Engineer: The target is small ribosomal subunit protein bS20, from unclassified Gammaproteobacteria: MANTKQAEKRNRQNEKNRQNNKWQISRMRTAIKNVRLQIAAKDYAESMNAFKIATSFIDRLESKGKIHCNTAARLKSRLNAAIKALLPVADAS

The starting minibinder is: DEEEEREEIREELKEEYEEASKAYEKALRKVEKSGNRRYERKLRKLRREAREVIREILEDEDEDGLLIALVLIMIFAVAIRALMEEWEEEQ

Modelled complex:
């Protein structure tokens, strides 16, 4: 019964992890909503921002150990290939 | 708790995928009517690439995969619109 301080430390860490998860999900949902509104407004600049957010999210998930590096590399490769086929910014050699 | 959020994300994912698929079919019909084979091929390639990536992610049913799939569907919808704007300018 003398381990109350350790139980409090464990509760703090659990709450920190819950808050971080909530913040990440909320940020992604907000980004998705913003892009949907920008698509209706025909704004190309926000479309490129969505691409950057997607790539950044994959990198962050890999960095936090949530996905394996092999999975992250495969997703980024497929995402890049799809975007390259779609955006007129590609510099073909 | 986590399962409840996963179910919400899964439902959102299905709705977004359905809406993007409808936009694709509408775009494909317009391009097919015009007879523009180049843009027809671009649209079909885009849908195939998106379907393959989304299927791979849904197979894992990972929380991280569901979030990434949502973003990918959003990018797919943006790409359809960008292609159609390019096609309209060429007409």

Where do they meet?

Analyst: The binder's third helix lays hydrophobic side chains along a target surface that includes Met28, Ile32, Val35, Ile39, Leu61 and Leu79. Glutamates on the first helix pair with target Arg29 and Arg36, while the second helix meets target Arg74, Leu75 and Arg78. All the structures and binding outcomes here are computer predictions, not measurements.

Engineer: What does V53D+E56D+V78A do to the binder?

Analyst: It is expected to enhance affinity, and becomes the incumbent. Binder Val53 only rests against target Arg78, whereas Asp53 forms salt bridges with Arg74 and Arg78 and touches Leu75. Binder Asp56 keeps the bridge to target Arg74, and Ala78 retains target Ile39 while adding Leu86. Extra negative charge beside the arginines plausibly helps, though no swap is isolated.

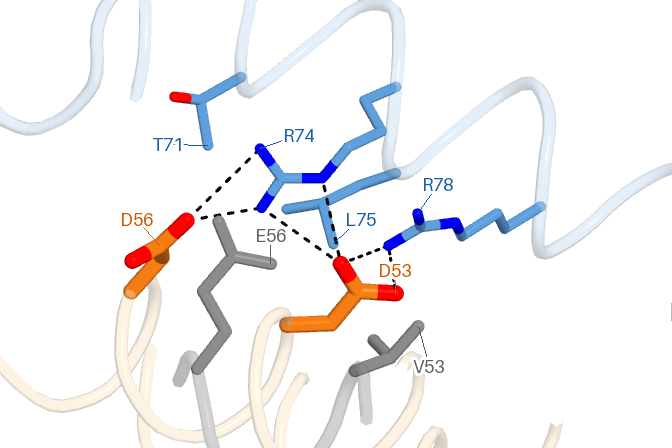
V53D and E56D near target Arg74, Leu75 and Arg78, with old side chains gray, new ones orange and target residues blue. Each close-up shows one of several predicted models, with close polar atoms joined by dashes; only those that persist from model to model count as bonds in the text.

Engineer: How about D62N+L70F?

Analyst: Predicted affinity decreases. The binder's loop residue Asp62 pairs with target Lys64, and Leu70 sits against target Ile32. Asparagine removes the charge and phenylalanine may crowd its neighbor, but the variant has no reliable placement to confirm either idea.

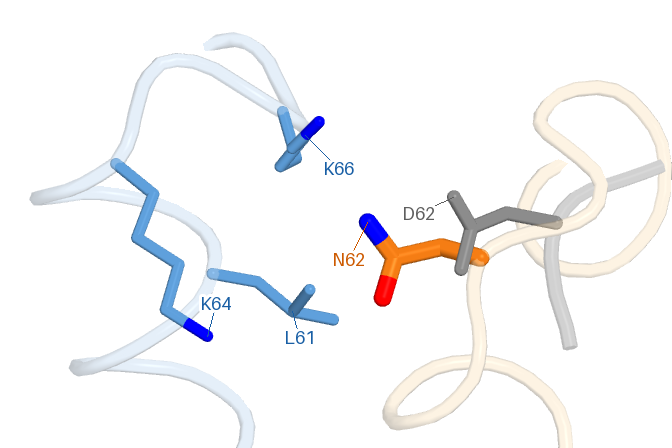
D62N beside target Leu61, Lys64 and Lys66.

Engineer: And E49Y+L70Q?

Analyst: That is predicted to bind far worse. Binder Glu49 gives up the charge that pairs with target Arg78, and polar glutamine replaces the leucine against target Ile32. The new arrangement is uncertain, but both substitutes tried for binder Leu70 appear in losing variants, which tentatively favors leucine.

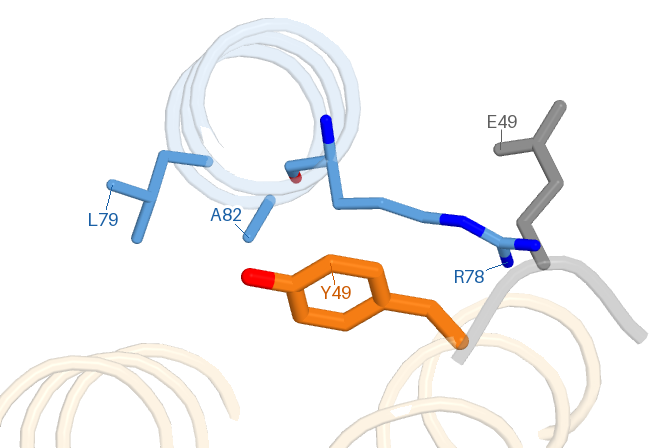
E49Y with target Arg78, Leu79 and Ala82.

Engineer: What happens with E2R+E63H?

Analyst: The pair is expected to reduce affinity. Binder Glu2 has a salt bridge to target Arg18, while Arg2 puts a positive charge near target Lys22. Binder His63 touches target Ile25 just as the glutamate does, so trading attraction for repulsion is the likelier cause.

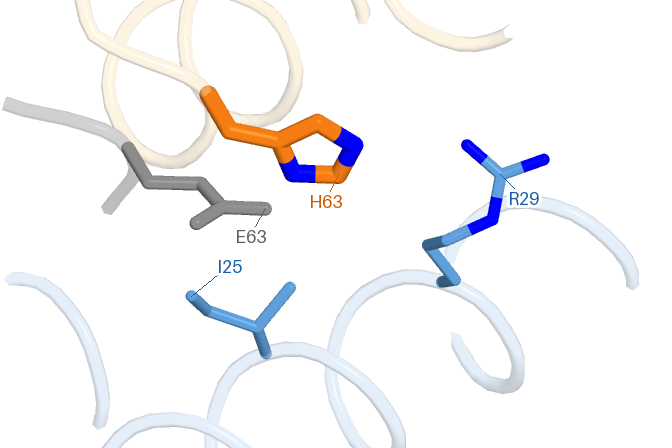
E63H near target Ile25 and Arg29.

Engineer: Take E5F+I57E+A79V.

Analyst: It is predicted to destabilize the complex strongly. Binder Glu5 and Ala79 only graze target Arg29 and Leu86, respectively, but Ile57 lies against target Leu75. Putting a charge on that hydrophobic contact could be costly, although the variant's position is too uncertain to tell.

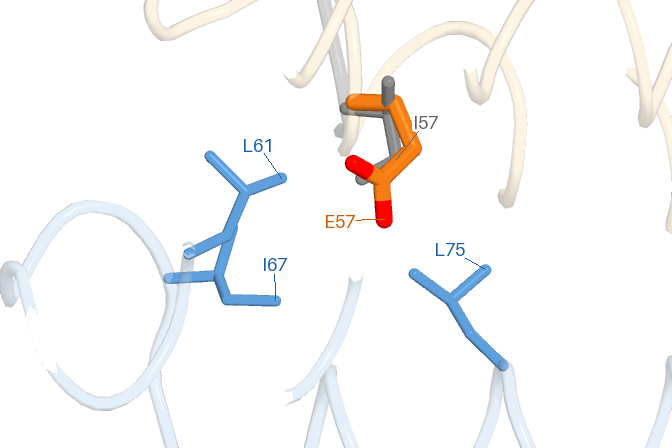
I57E near target Leu61, Ile67 and Leu75, with the variant overlaid on the earlier design's pose.

Engineer: What about E16D+E49M+E85L?

Analyst: This variant is predicted to bind worse. Binder Glu16, Glu49 and Glu85 pair with target Arg36, Arg78 and Lys42, in that order. The swaps shorten the first and neutralize the others, presumably weakening those pairings, but no dependable structure emerges.

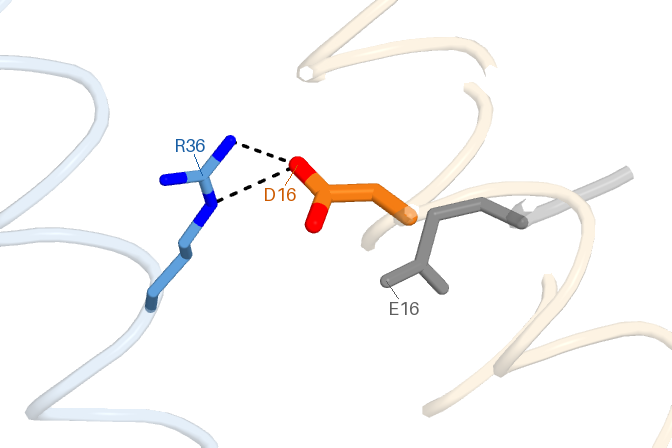
E16D beside target Arg36.

Engineer: How does I57S+M74I fare?

Analyst: Predicted affinity falls. Serine offers target Leu75 much less hydrophobic surface than binder Ile57 does. Isoleucine is also shorter and stiffer than binder Met74, which reaches target Ile32 and Arg36. Either could matter, and the new contacts are unresolved.

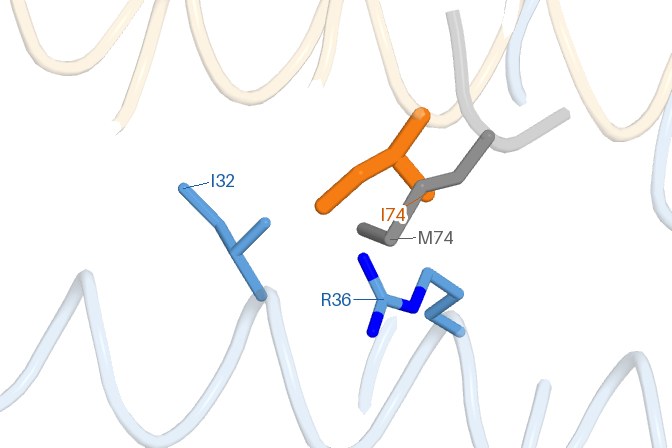
M74I near target Ile32 and Arg36.

Engineer: And D64V+I75R?

Analyst: They are predicted to destabilize the complex. Binder Asp64 pairs with target Arg60 and Lys64, which valine cannot do, and arginine brings a charge to where binder Ile75 meets target Leu79. Both look like chemical mismatches, though the model cannot place this variant with confidence.

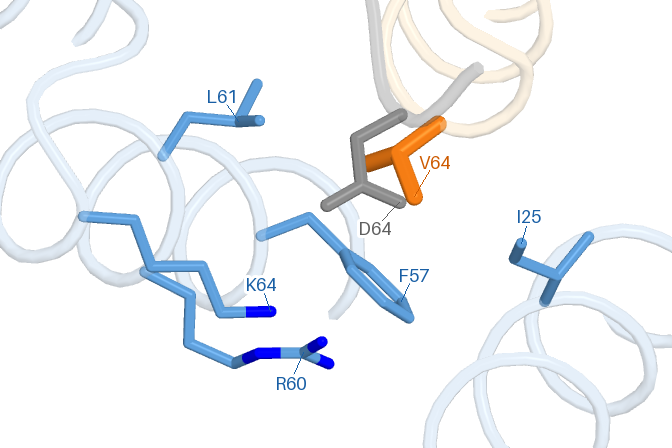
D64V among target Phe57, Arg60, Leu61 and Lys64.

Engineer: What comes of I68L+V71L?

Analyst: It is predicted to bind far better, and takes over as the incumbent. Binder Ile68 touches target Phe57, Ile58 and Leu61, whereas Leu68 keeps Ile58 and turns toward Met28 and Ala54. Binder Leu71 holds the valine's contacts with target Met28 and Ile32 and extends to Val35. The leucines seem to fit this hydrophobic surface more closely, and leucine generally suits a helix better than isoleucine or valine.

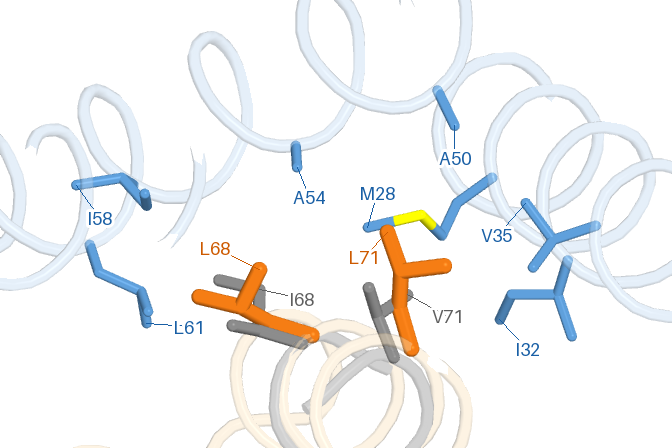
I68L and V71L among target Met28, Ile32, Val35, Ala54, Ile58 and Leu61.

Engineer: How does D62N+L67I compare with that?

Analyst: Predicted affinity decreases sharply. Binder Asn62 loses the aspartate's contacts with target Lys64 and Leu61, and only brushes Lys66. Binder Ile67 keeps target Ile25 and Met28 but trades Ile32 for Arg29 and Phe57. Binder Ile57 also leaves target Leu75, so the disturbance spreads. D62N is again in a losing variant, but again with a partner.

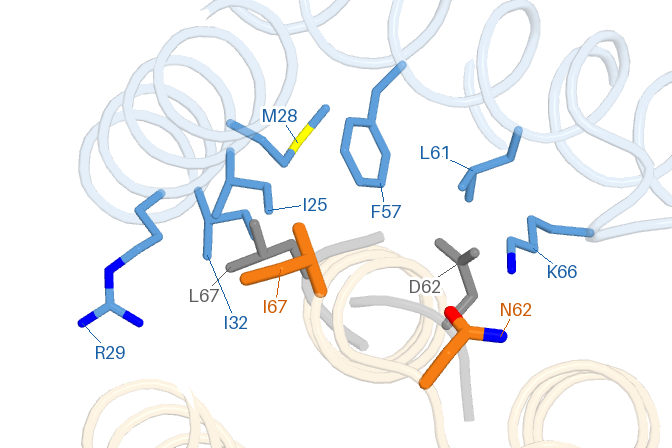
L67I and D62N with target Ile25, Met28, Ile32, Phe57, Leu61 and Lys66.

Engineer: What about G65W+L67I+M74Y?

Analyst: That is expected to reduce affinity greatly. Binder Gly65 hardly meets target Leu61, while Leu67 covers target Ile25, Met28 and Ile32, and Met74 runs along target Ile32, Val35, Arg36 and Ile39. A rigid tyrosine may fit poorly where methionine bends, but with three swaps and no trustworthy structure, the cause stays open.

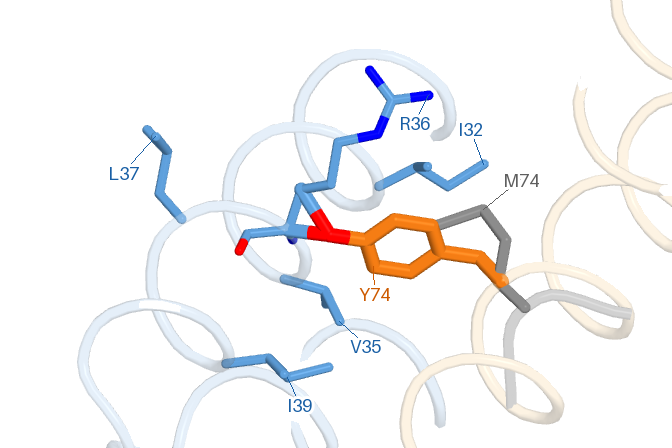
M74Y beside target Ile32, Val35, Arg36 and Ile39.

Engineer: And E2L+D53Q+L71V?

Analyst: The variant is predicted to bind much worse. Going back to valine at binder position 71 keeps target Ile32 but loses Met28 and Val35, which supports the case for leucine's reach. Binder Gln53 also drops the salt bridges to target Arg74 and Arg78, so the valine may not be solely responsible. Binder Leu2 just skims target Asn21 and Ile25.

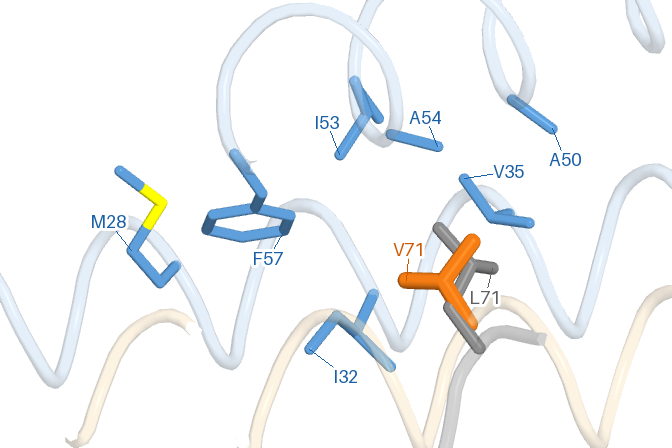
L71V with target Met28, Ile32, Val35 and Ala54.

Engineer: What does D64M+L68F do?

Analyst: It is predicted to destabilize the complex markedly. Binder Met64 abandons the aspartate's bridges to target Arg60 and Lys64 and lies toward Gln24, Ile25 and Met28. Binder Phe68 gains target Phe57 and Leu75 but loses Ala54, and binder Ile57 comes off target Leu75. The new hydrophobic contacts apparently fail to repay the lost charge and rearranged packing.

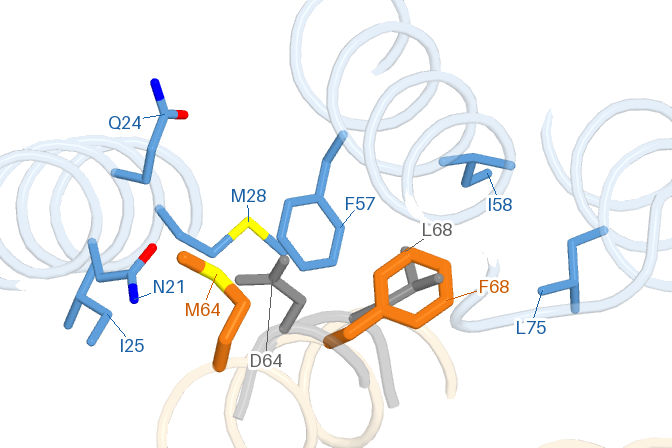
D64M and L68F among target Gln24, Ile25, Met28, Phe57, Ile58 and Leu75.

Engineer: How about E8Q+D64Q?

Analyst: Predicted affinity drops steeply. Binder position 8 has only a faint contact with target Arg29 either way. Binder Gln64 hydrogen-bonds to target Asn21, but the bridges to Arg60 and Lys64 disappear. Valine, methionine and glutamine at this position all occur in losing variants, which suggests that the negative charge matters.

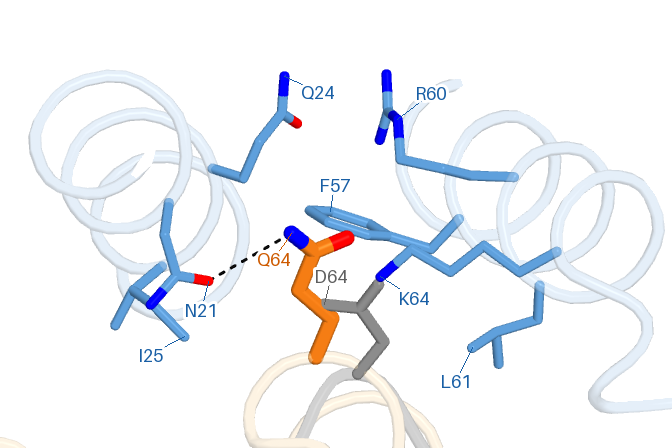
D64Q near target Asn21, Gln24, Phe57, Arg60 and Lys64.

Engineer: Take E52K+L72K+R81P.

Analyst: The combination is predicted to bind worse. Binder Lys52 loses the glutamate's bridge to target Arg78, and Lys72 touches target Leu75 where the leucine meets Leu79. Binder Pro81 contacts target Ile39 but cannot supply the arginine's hydrogen bond to its backbone. The binder also shifts position, perhaps because of added positive charge or a proline straining the helix.

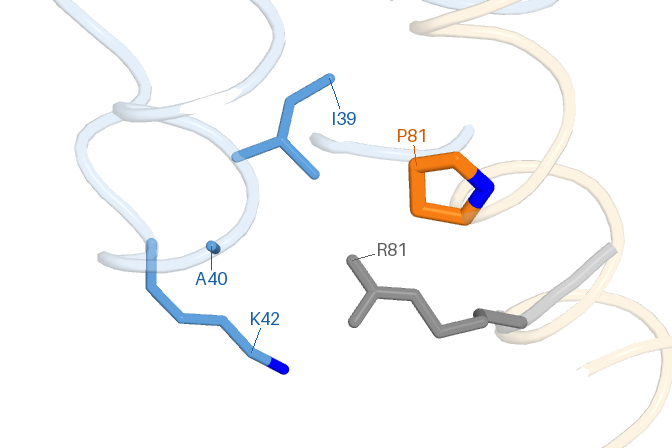
R81P beside target Ile39, Ala40 and Lys42.

Engineer: And E63K+A82I+E85L?

Analyst: They are expected to reduce affinity. Binder Lys63 still touches target Ile25, and Ile82 makes fuller contact with target Leu86 than alanine does. Binder Leu85, however, loses the bridge to target Lys42 and finds no steady partner. Making the binder less negative against this basic target may outweigh the added packing.

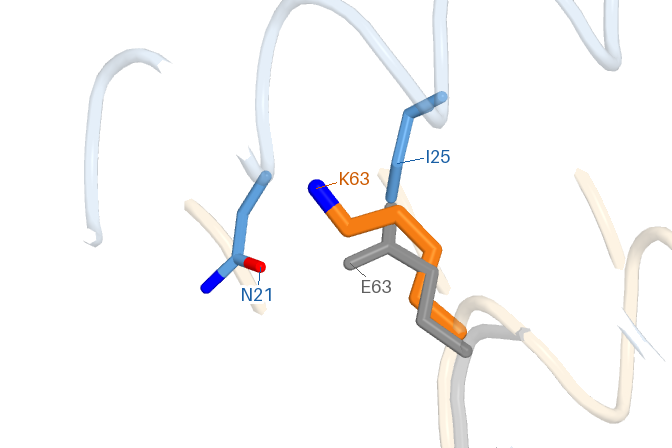
E63K near target Asn21 and Ile25.

Engineer: What happens with E49N+D53S?

Analyst: Predicted affinity increases, and this becomes the incumbent. Binder Asn49 stays against target Arg78, while Ser53 gives up the aspartate's salt bridges and only grazes target Leu75 and Arg78. Binder Asp56 now pairs with target Arg78, and binder Leu46 reaches target Ala82. The contacts don't fully explain the gain. Since glutamine at position 53 appears in a losing variant and serine in a winning one, small size may matter more than charge there.

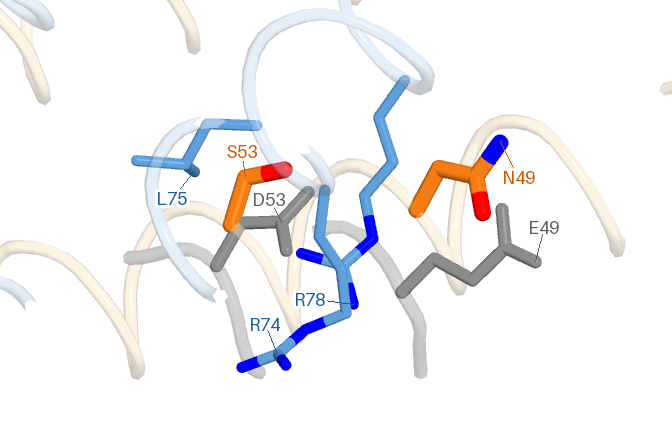
D53S and E49N beside target Arg74, Leu75 and Arg78.

Engineer: How does E52D+G65F fare?

Analyst: It is predicted to stabilize the complex, so it replaces the incumbent. Binder Phe65 spreads over target Leu61, Lys66 and Ile67, where glycine scarcely reaches Leu61. Binder Asp52 still touches target Arg78 but without the salt bridge, and binder Asp64 switches from target Arg60 to Lys66. The ring's added packing is the likelier benefit. The earlier loss with tryptophan here could reflect its greater bulk or its companion swaps.

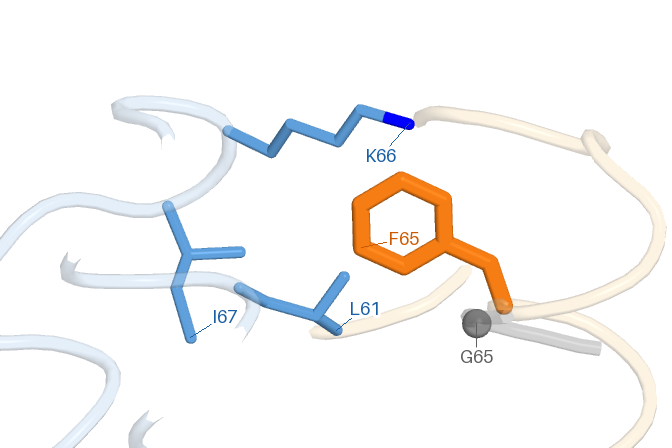
G65F against target Leu61, Lys66 and Ile67.

Engineer: Which design is best overall?

Analyst: That last variant, which carries E49N+E52D+V53S+E56D+G65F+I68L+V71L+V78A relative to the start. It is predicted to bind far better than the starting design, and its modelled interface is confident.

Its sequence is: DEEEEREEIREELKEEYEEASKAYEKALRKVEKSGNRRYERKLRKLRRNARDSIRDILEDEDEDFLLLALLLIMIFAAAIRALMEEWEEEQ

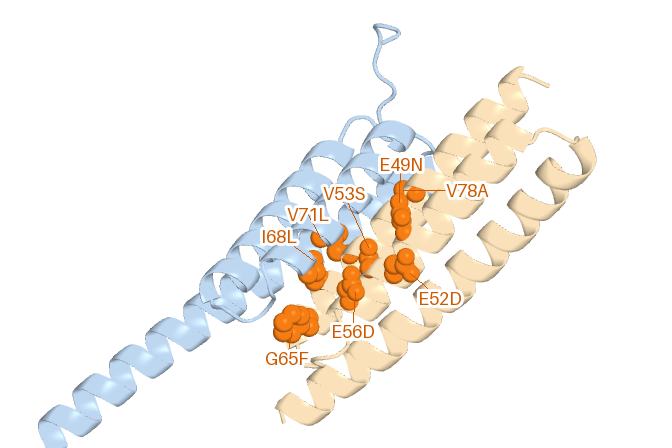
The whole final complex, with the target pale blue, the binder pale orange and side chains that differ from the start as orange spheres.

Engineer: So what does this target want from a binder?

Analyst: The predictions favor a closely fitted hydrophobic helix bordered by acidic residues. Binder leucines 67, 68, 70 and 71 cover target Ile25, Met28, Ile32, Ala54, Phe57 and Ile58, and the largest predicted gain comes with Leu68 and Leu71 together. Flexible binder Met74 meets target Val35, binder Leu72 and Ile75 meet target Leu79, and binder Ile57 meets target Leu75. Binder Phe65 adds a ring against target Leu61 and Ile67.

Around that core, binder Glu12 and Glu16 pair with target Arg36, binder Asp56 with target Arg74 and Arg78, and binder Asp64 with target Lys66. Binder Glu85 hydrogen-bonds to target Tyr44. Not every acid is needed, since the best design has small neutral residues at binder positions 49 and 53.

The predictions disfavor polar or charged side chains in the core, replacing its leucines with beta-branched or aromatic residues, neutralizing binder Asp62 or Asp64, and adding positive charge near the target's lysines and arginines. Every variant combines swaps, so each single-position preference remains an inference.